Target: the bacterial glycosyltransferase YkoT.

Target sequence: MPDDVFIIIPCYNETAVIRQTVKQLLPLGHQLVIVDDGSTQSPWPQLQDLPVHFLRHPVNLGQGAALQTGMDYAKARLARAVIHFDADGQHDAGDIPRFLAALDDGADVVIGSRFLRPEDVKRIPVTKRWLLQAARIVNGLFTRVWLSDAHNGFRALNRKALDKIRLAENRMAHATEIIAQIRTHRLVIRELPTAIGYSDYARAKGQKWYHAFNILIDLILNKIL

Starting binder sequence: MSKLEVIFDTIVEFFLRNDDGFTEDQRKELERLIREALRDHKRRKYRPYKYTEYNKDGEEIYQ

The predicted pose of the binder on its target:
Amino acid sequence: MPDDVFIIIPCYNETAVIRQTVKQLLPLGHQLVIVDDGSTQSPWPQLQDLPVHFLRHPVNLGQGAALQTGMDYAKARLARAVIHFDADGQHDAGDIPRFLAALDDGADVVIGSRFLRPEDVKRIPVTKRWLLQAARIVNGLFTRVWLSDAHNGFRALNRKALDKIRLAENRMAHATEIIAQIRTHRLVIRELPTAIGYSDYARAKGQKWYHAFNILIDLILNKIL
Amino acid sequence: MSKLEVIFDTIVEFFLRNDDGFTEDQRKELERLIREALRDHKRRKYRPYKYTEYNKDGEEIYQ
């Protein structure tokens, strides 16, 4: 019988890294669903020799849309659980067994957190660390659900969560939408510590914090708000 | 979800992904992303998205 765990990998213009990401996931033996969200160059030639499900949107719709497509695909195929796993190499495939174990232990949704290992937090550039802390506070105010890493895209959902969560936010706001729906549907959420690649944070350069302020001023002046 | 939540999430993800300063090109790109996200937010619906599936032999399976 085919495996009933589906790993959903949204992909948009990640052609250079997607093959490596998929190859890290293959040994787990779960079904892989790559959802290409209208990349300018299709990643299919990079993947066609691998045992994956490959879905392609006709245009770019956003990561939330790609995740919803993958969740619908998995649900139609009687998934008991899905994993959200980003294409860009930020997540560790070795964490997936721990996420599935947490679902088996009573969680309906598991979300990874970059902030539950103090040694890894020290490797995050200070400016990005401040940004992520502000984001968790703001997300908690919006959703009334307090998570240490609300913008982490590494998630596991059991069948109950898969049946109840419906993403209408096509783009990055889907992250907040998922959390709000966890509260609305009274789903059991658990956070698990996830590893962060040192080279990614060592290469990251701080951004001046005033950029966010300048963007808000520009948006007000352009009457976008 | 409010417009402010959508804008905030878009800004956070943009700065998390960018490693270098904030050039005029990056400012234009962020403004584009915010406008696009707000447009999609106004039109949001819970509906199946259209997609093409490729089988293991590389042939298209239409949905």

Every structure and effect on binding described here is a computed prediction, presumably a fair guess but not a measurement.

## Trial 1: Position 44

Arg44→Ala shortened a binder loop residue that lay against target Ala168 and formed a salt bridge with Glu169. Predicted affinity increased, and the variant became the parent, the design on which further mutations were made. Alanine kept the Ala168 contact without the salt bridge, while target Asn170 switched its hydrogen bond from binder Tyr49 to Asp40. Removing the long side chain may have let this region settle more favorably.

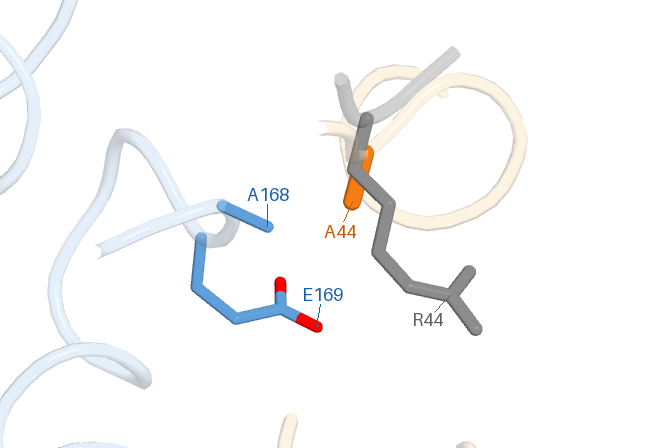
Arg44→Ala beside target Ala168 and Glu169, with the old side chain in gray, the new one in orange and target residues in blue. Throughout, dashed lines are the polar contacts of just the one model drawn; a bond that most other predictions lack is treated as absent in the text.

## Trial 2: Positions 19, 46 and 54

Before Asp19→Gly/Tyr46→Leu/Tyr54→Ile, binder Asp19 only grazed target Lys205. Tyr46 contacted target Gln68 and Arg166 and hydrogen-bonded to Asp72, while Tyr54, on the binder's strand, lay against target Trp44, Phe54 and Arg56. The combination was predicted to be strongly deleterious and was dropped. Leu46 barely reached Arg166, and Ile54 lost Arg56. Losing Tyr46's ring and hydroxyl was a plausible cause, though not an isolated one.

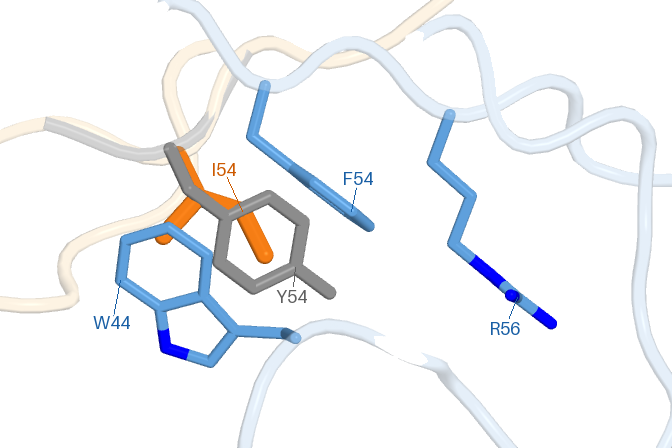
Tyr54→Ile with target Trp44, Phe54 and Arg56.

## Trial 3: Positions 45 and 53

Lys45→Glu/Glu53→Leu changed a loop lysine that brushed target Ala168 and a strand glutamate that contacted target Leu55, hydrogen-bonded to Tyr73 and paired with Arg77. Predicted affinity was essentially unchanged, so the parent stayed. Leu53 lay against Leu55 and Tyr73, suggesting that nonpolar contact could make up for the lost polar bonds.

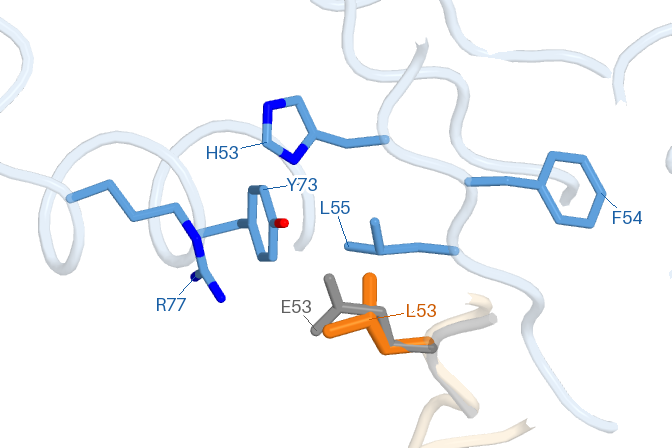
Glu53→Leu among target His53, Phe54, Leu55, Tyr73 and Arg77.

## Trial 4: Positions 40, 44 and 52

Asp40→Val/Ala44→Gly/Thr52→Tyr replaced an aspartate bonded to target Asn170 and Arg171, the alanine on target Ala168, and a threonine whose backbone paired with target Arg56. Predicted affinity decreased sharply, and the parent was kept. Tyr52 added contact with Arg56 and Pro58, but Val40 lost the hydrogen bond and salt bridge, and Gly44 hardly reached Ala168. Those losses, perhaps with glycine's flexibility, probably outweighed the gain.

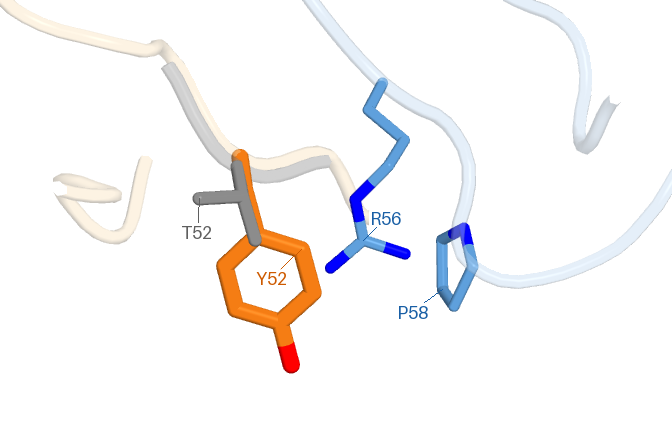
Thr52→Tyr beside target Arg56 and Pro58.

## Trial 5: Positions 2 and 36

Ser2→Pro/Glu36→Asp altered a serine with no stable target contact and a second-helix glutamate salt-bridged to target Arg171. The pair was predicted to be neutral and was not retained. Pro2 met target Phe142, while the shorter Asp36 touched Arg171 without the bridge. The effects may have been small or may have cancelled.

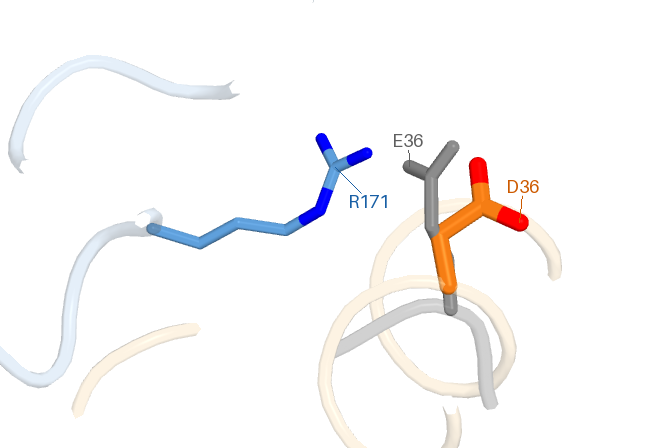
Glu36→Asp next to target Arg171.

## Trial 6: Positions 12 and 19

In Val12→Thr/Asp19→Val, the first-helix valine had rested on target Ala135 and His151, and the loop aspartate had skimmed target Lys205. Predicted affinity decreased, leaving the parent in place. Thr12 kept His151 but lost Ala135, and Val19 reached target Ala204. A hydroxyl may suit the nonpolar spot by Ala135 poorly, although either mutation could have been responsible.

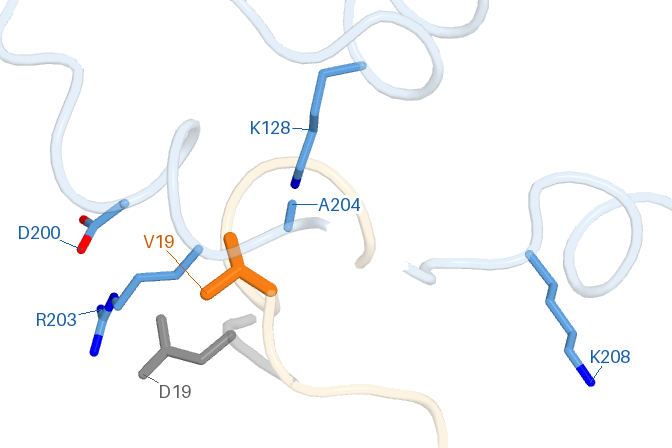
Asp19→Val near target Lys128, Asp200, Arg203, Ala204 and Lys208.

## Trial 7: Positions 9 and 49

Asp9→Phe/Tyr49→His replaced a first-helix aspartate hydrogen-bonded to target His151 and Thr176, and a loop tyrosine against target Leu61, Ala65 and Gln68. A large decrease in predicted affinity ruled the variant out. Phe9 contacted target Val138, Asn139 and His151 without hydrogen bonds, and His49 exchanged Gln68 for target His57. The phenyl ring probably could not replace the carboxylate's polar interactions, though His49 may also have contributed.

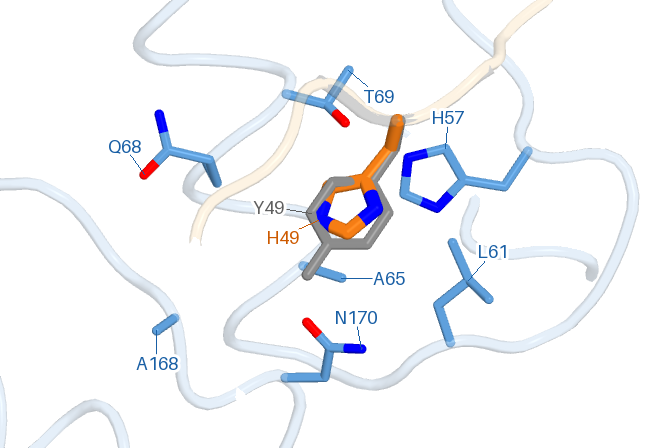
Tyr49→His with nearby target residues, including His57, Leu61, Ala65 and Gln68.

## Trial 8: Positions 16, 44 and 53

Leu16→Phe/Ala44→Gly/Glu53→Leu changed the leucine on target Lys128 and Leu132, the alanine on target Ala168, and the glutamate by target Leu55, Tyr73 and Arg77. The set was predicted to be highly deleterious and was discarded. The binder could not be placed reliably, so no contacts explained the result. Since Leu53 had appeared tolerated in trial 3, crowding by Phe16 or flexibility at Gly44 seemed likelier causes.

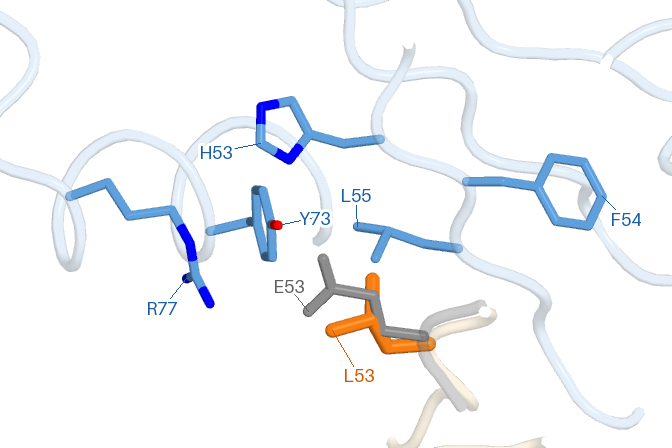
Glu53→Leu with target His53, Phe54, Leu55, Tyr73 and Arg77.

## Trial 9: Positions 5, 53 and 56

Glu5→Met/Glu53→Leu/Lys56→Pro combined the same strand mutation with changes to loosely engaged residues: Glu5 had brushed target Phe142 and Thr176, and Lys56 target Gln48. Together they were predicted to be beneficial, and all three entered the parent. Met5 nestled against target Val138, Phe142 and Thr176, Leu53 kept Leu55 and Tyr73, and Pro56 stayed peripheral. Methionine covering a largely hydrophobic patch was an attractive explanation, but it was not tested alone.

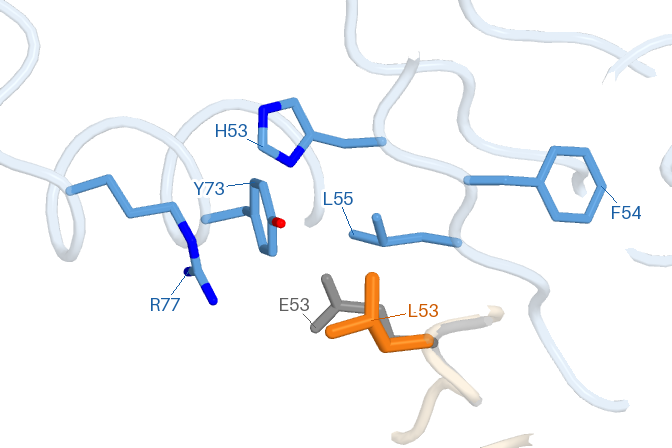
Glu53→Leu beside target His53, Phe54, Leu55, Tyr73 and Arg77.

## Trial 10: Position 54

Tyr54→Ile, now alone, removed the ring lying on target Trp44, Phe54 and Arg56. Predicted affinity held about level, and the parent kept tyrosine. Isoleucine lost Arg56 but preserved the other contacts and the backbone pairing with Phe54, which apparently sufficed. Although the parent had changed, this pointed toward Gly19 or Leu46 as the trouble in trial 2.

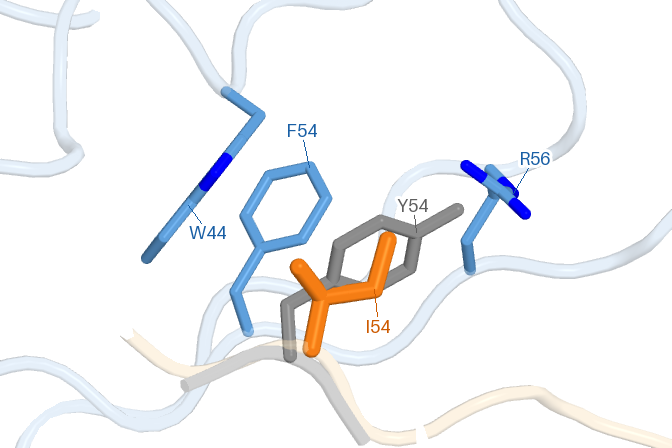
Tyr54→Ile against target Trp44, Phe54 and Arg56.

## Trial 11: Positions 50 and 55

Lys50→Pro/Asn55→Thr changed residues at either end of the binder's strand, the lysine barely reaching target His57 and Pro58, the asparagine grazing target Trp44. Predicted affinity increased, and both mutations were carried forward. Pro50 settled against Pro58, whereas Thr55 remained marginal. Proline may have added contact and stiffened the entry to the strand, and threonine's preference for strands may also have helped.

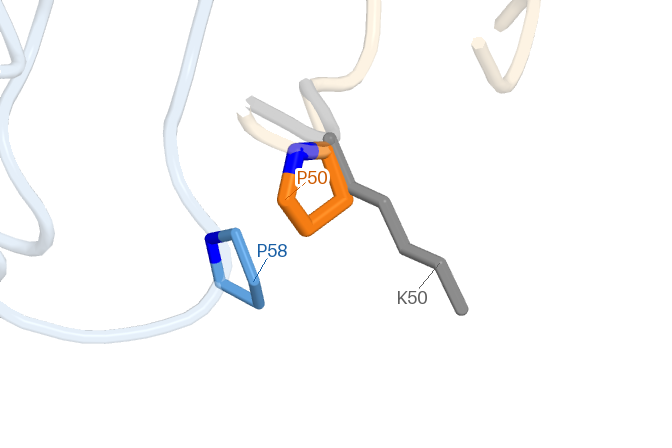
Lys50→Pro next to target Pro58.

## Trial 12: Position 53

Leu53→Thr put a smaller, polar residue where leucine contacted target Leu55 and Tyr73. Predicted affinity decreased steeply, so leucine stayed. Threonine hydrogen-bonded to the backbone of target Phe54 but lost the leucine's contacts. Because both glutamate and leucine had served here, reaching Leu55 and Tyr73 probably mattered more than hydrophobicity alone.

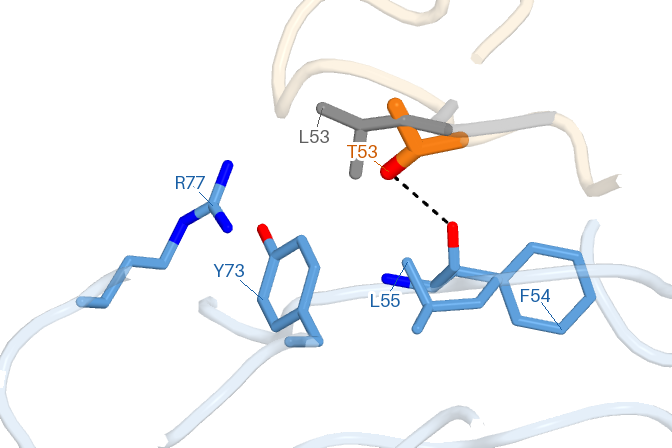
Leu53→Thr among target Phe54, Leu55, Tyr73 and Arg77.

## Trial 13: Position 15

Phe15→Asn removed a first-helix ring seated against target Gln207, Trp209 and Ala212. This mutation was predicted to be severely deleterious and was rejected. No dependable binding arrangement emerged, suggesting that the ring was a hydrophobic anchor that a small amide could not replace.

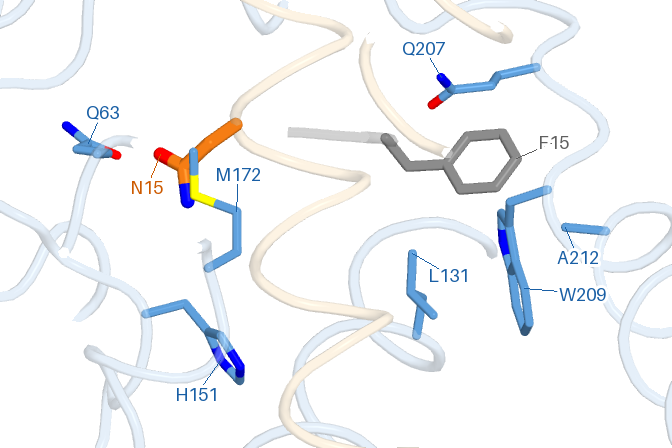
Phe15→Asn laid onto the parent's pose, near target residues including Gln207, Trp209 and Ala212.

## Trial 14: Positions 5 and 13

Met5→His/Glu13→Leu replaced the methionine on target Val138, Phe142 and Thr176 and a glutamate on target Met172. Predicted affinity decreased greatly, and neither mutation was kept. The binder's placement became uncertain, leaving no contacts to interpret. Histidine may have fitted the patch less well than flexible methionine, but Leu13 could equally have been responsible.

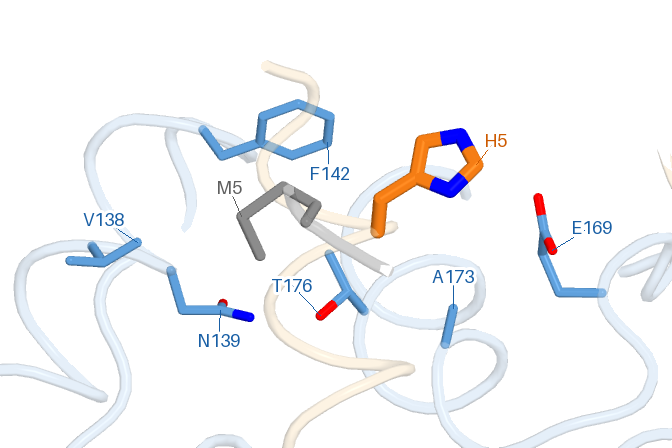
Met5→His superimposed on the parent's pose, near target residues including Val138, Phe142 and Thr176.

## Trial 15: Positions 2, 9 and 53

Ser2→Val/Asp9→Tyr/Leu53→Phe enlarged a serine grazing target Phe142, the aspartate bonded to target His151 and Thr176, and the leucine on target Leu55 and Tyr73. The mutations were predicted to be strongly deleterious, and the parent stood. The complex could not be modelled with confidence. As in trial 7, an aromatic residue at position 9 was a suspect, though Phe53 might also have been too bulky.

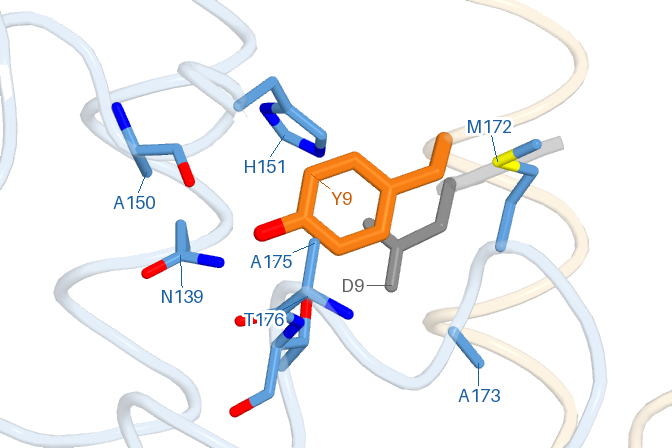
Asp9→Tyr overlaid on the parent's pose, with target residues including His151, Ala173 and Thr176.

## Trial 16: Positions 2, 15 and 40

Ser2→Phe/Phe15→Ile/Asp40→Thr changed the serine near target Phe142, the ring on target Gln207, Trp209 and Ala212, and the aspartate bonded to target Asn170 and Arg171. There was a large decrease in predicted affinity, and the variant was set aside. Phe2 lay on Phe142, and Ile15 traded Gln207 for target Lys128 and Leu131. Thr40 scarcely reached the aspartate's partners. That loss echoed trial 4, but removing the Phe15 ring may have mattered as much.

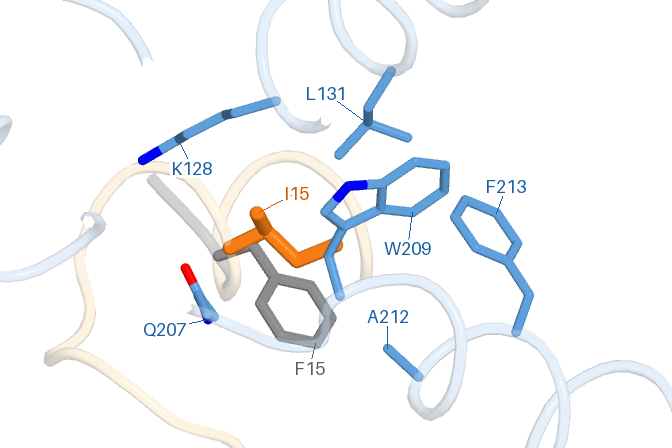
Phe15→Ile among target Lys128, Leu131, Gln207, Trp209, Ala212 and Phe213.

## Trial 17: Positions 9, 22 and 44

Asp9→Val/Phe22→Leu/Ala44→Met replaced the hydrogen-bond partner of target His151 and Thr176, a loop phenylalanine on target His211 and Ile215, and the alanine on target Ala168. Predicted affinity decreased sharply, and the parent remained. With no reliable placement, the cause was unresolved, although valine could not have supplied Asp9's side-chain hydrogen bonds.

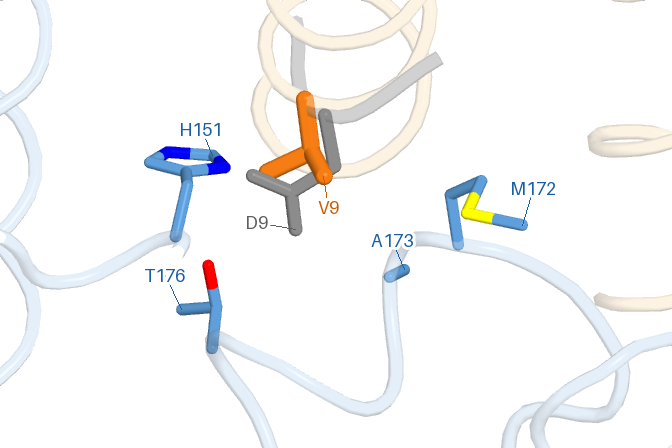
Asp9→Val with target His151, Met172, Ala173 and Thr176.

## What the predictions favor

The best design came from trial 11 and carried Glu5→Met/Arg44→Ala/Lys50→Pro/Glu53→Leu/Asn55→Thr/Lys56→Pro. Its predicted affinity was far above that of the starting binder, and its interface was modelled confidently.

Final binder sequence: MSKLMVIFDTIVEFFLRNDDGFTEDQRKELERLIREALRDHKRAKYRPYPYTLYTPDGEEIYQ

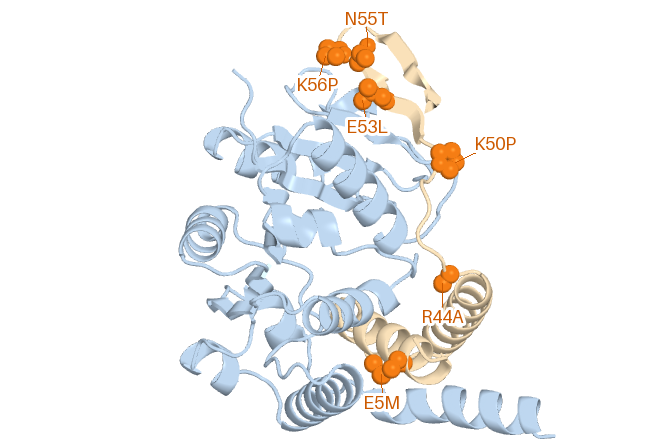
The final complex, with the target in pale blue, the binder in pale orange and side chains that differ from the start as orange spheres.

On the binder's first helix, the predictions favored nonpolar side chains around a polar Asp9, which bonded to target His151 and Thr176. Phe15, against target Trp209 and Ala212, had direct support from a single mutation. The support for Met5 on the target's Val138 and Phe142 patch, for Val12 and for Asp9 itself came from combined mutations.

In the second helix and following loop, the favored designs had an acidic Asp40 facing target Asn170 and Arg171, a small Ala44 on target Ala168, and Tyr46 bonded to target Asp72. The binder's strand paired its backbone with target Phe54 and Arg56 and appeared to need a side chain at position 53 long enough to reach target Leu55 and Tyr73. Position 54 accepted tyrosine or isoleucine, and Pro50 with Thr55 was predicted to be beneficial.

The clearest things to avoid were small polar residues at binder positions 15 and 53. Every variant that replaced Asp9 or Asp40, or put glycine at position 44, also lost much predicted affinity, though always alongside other mutations.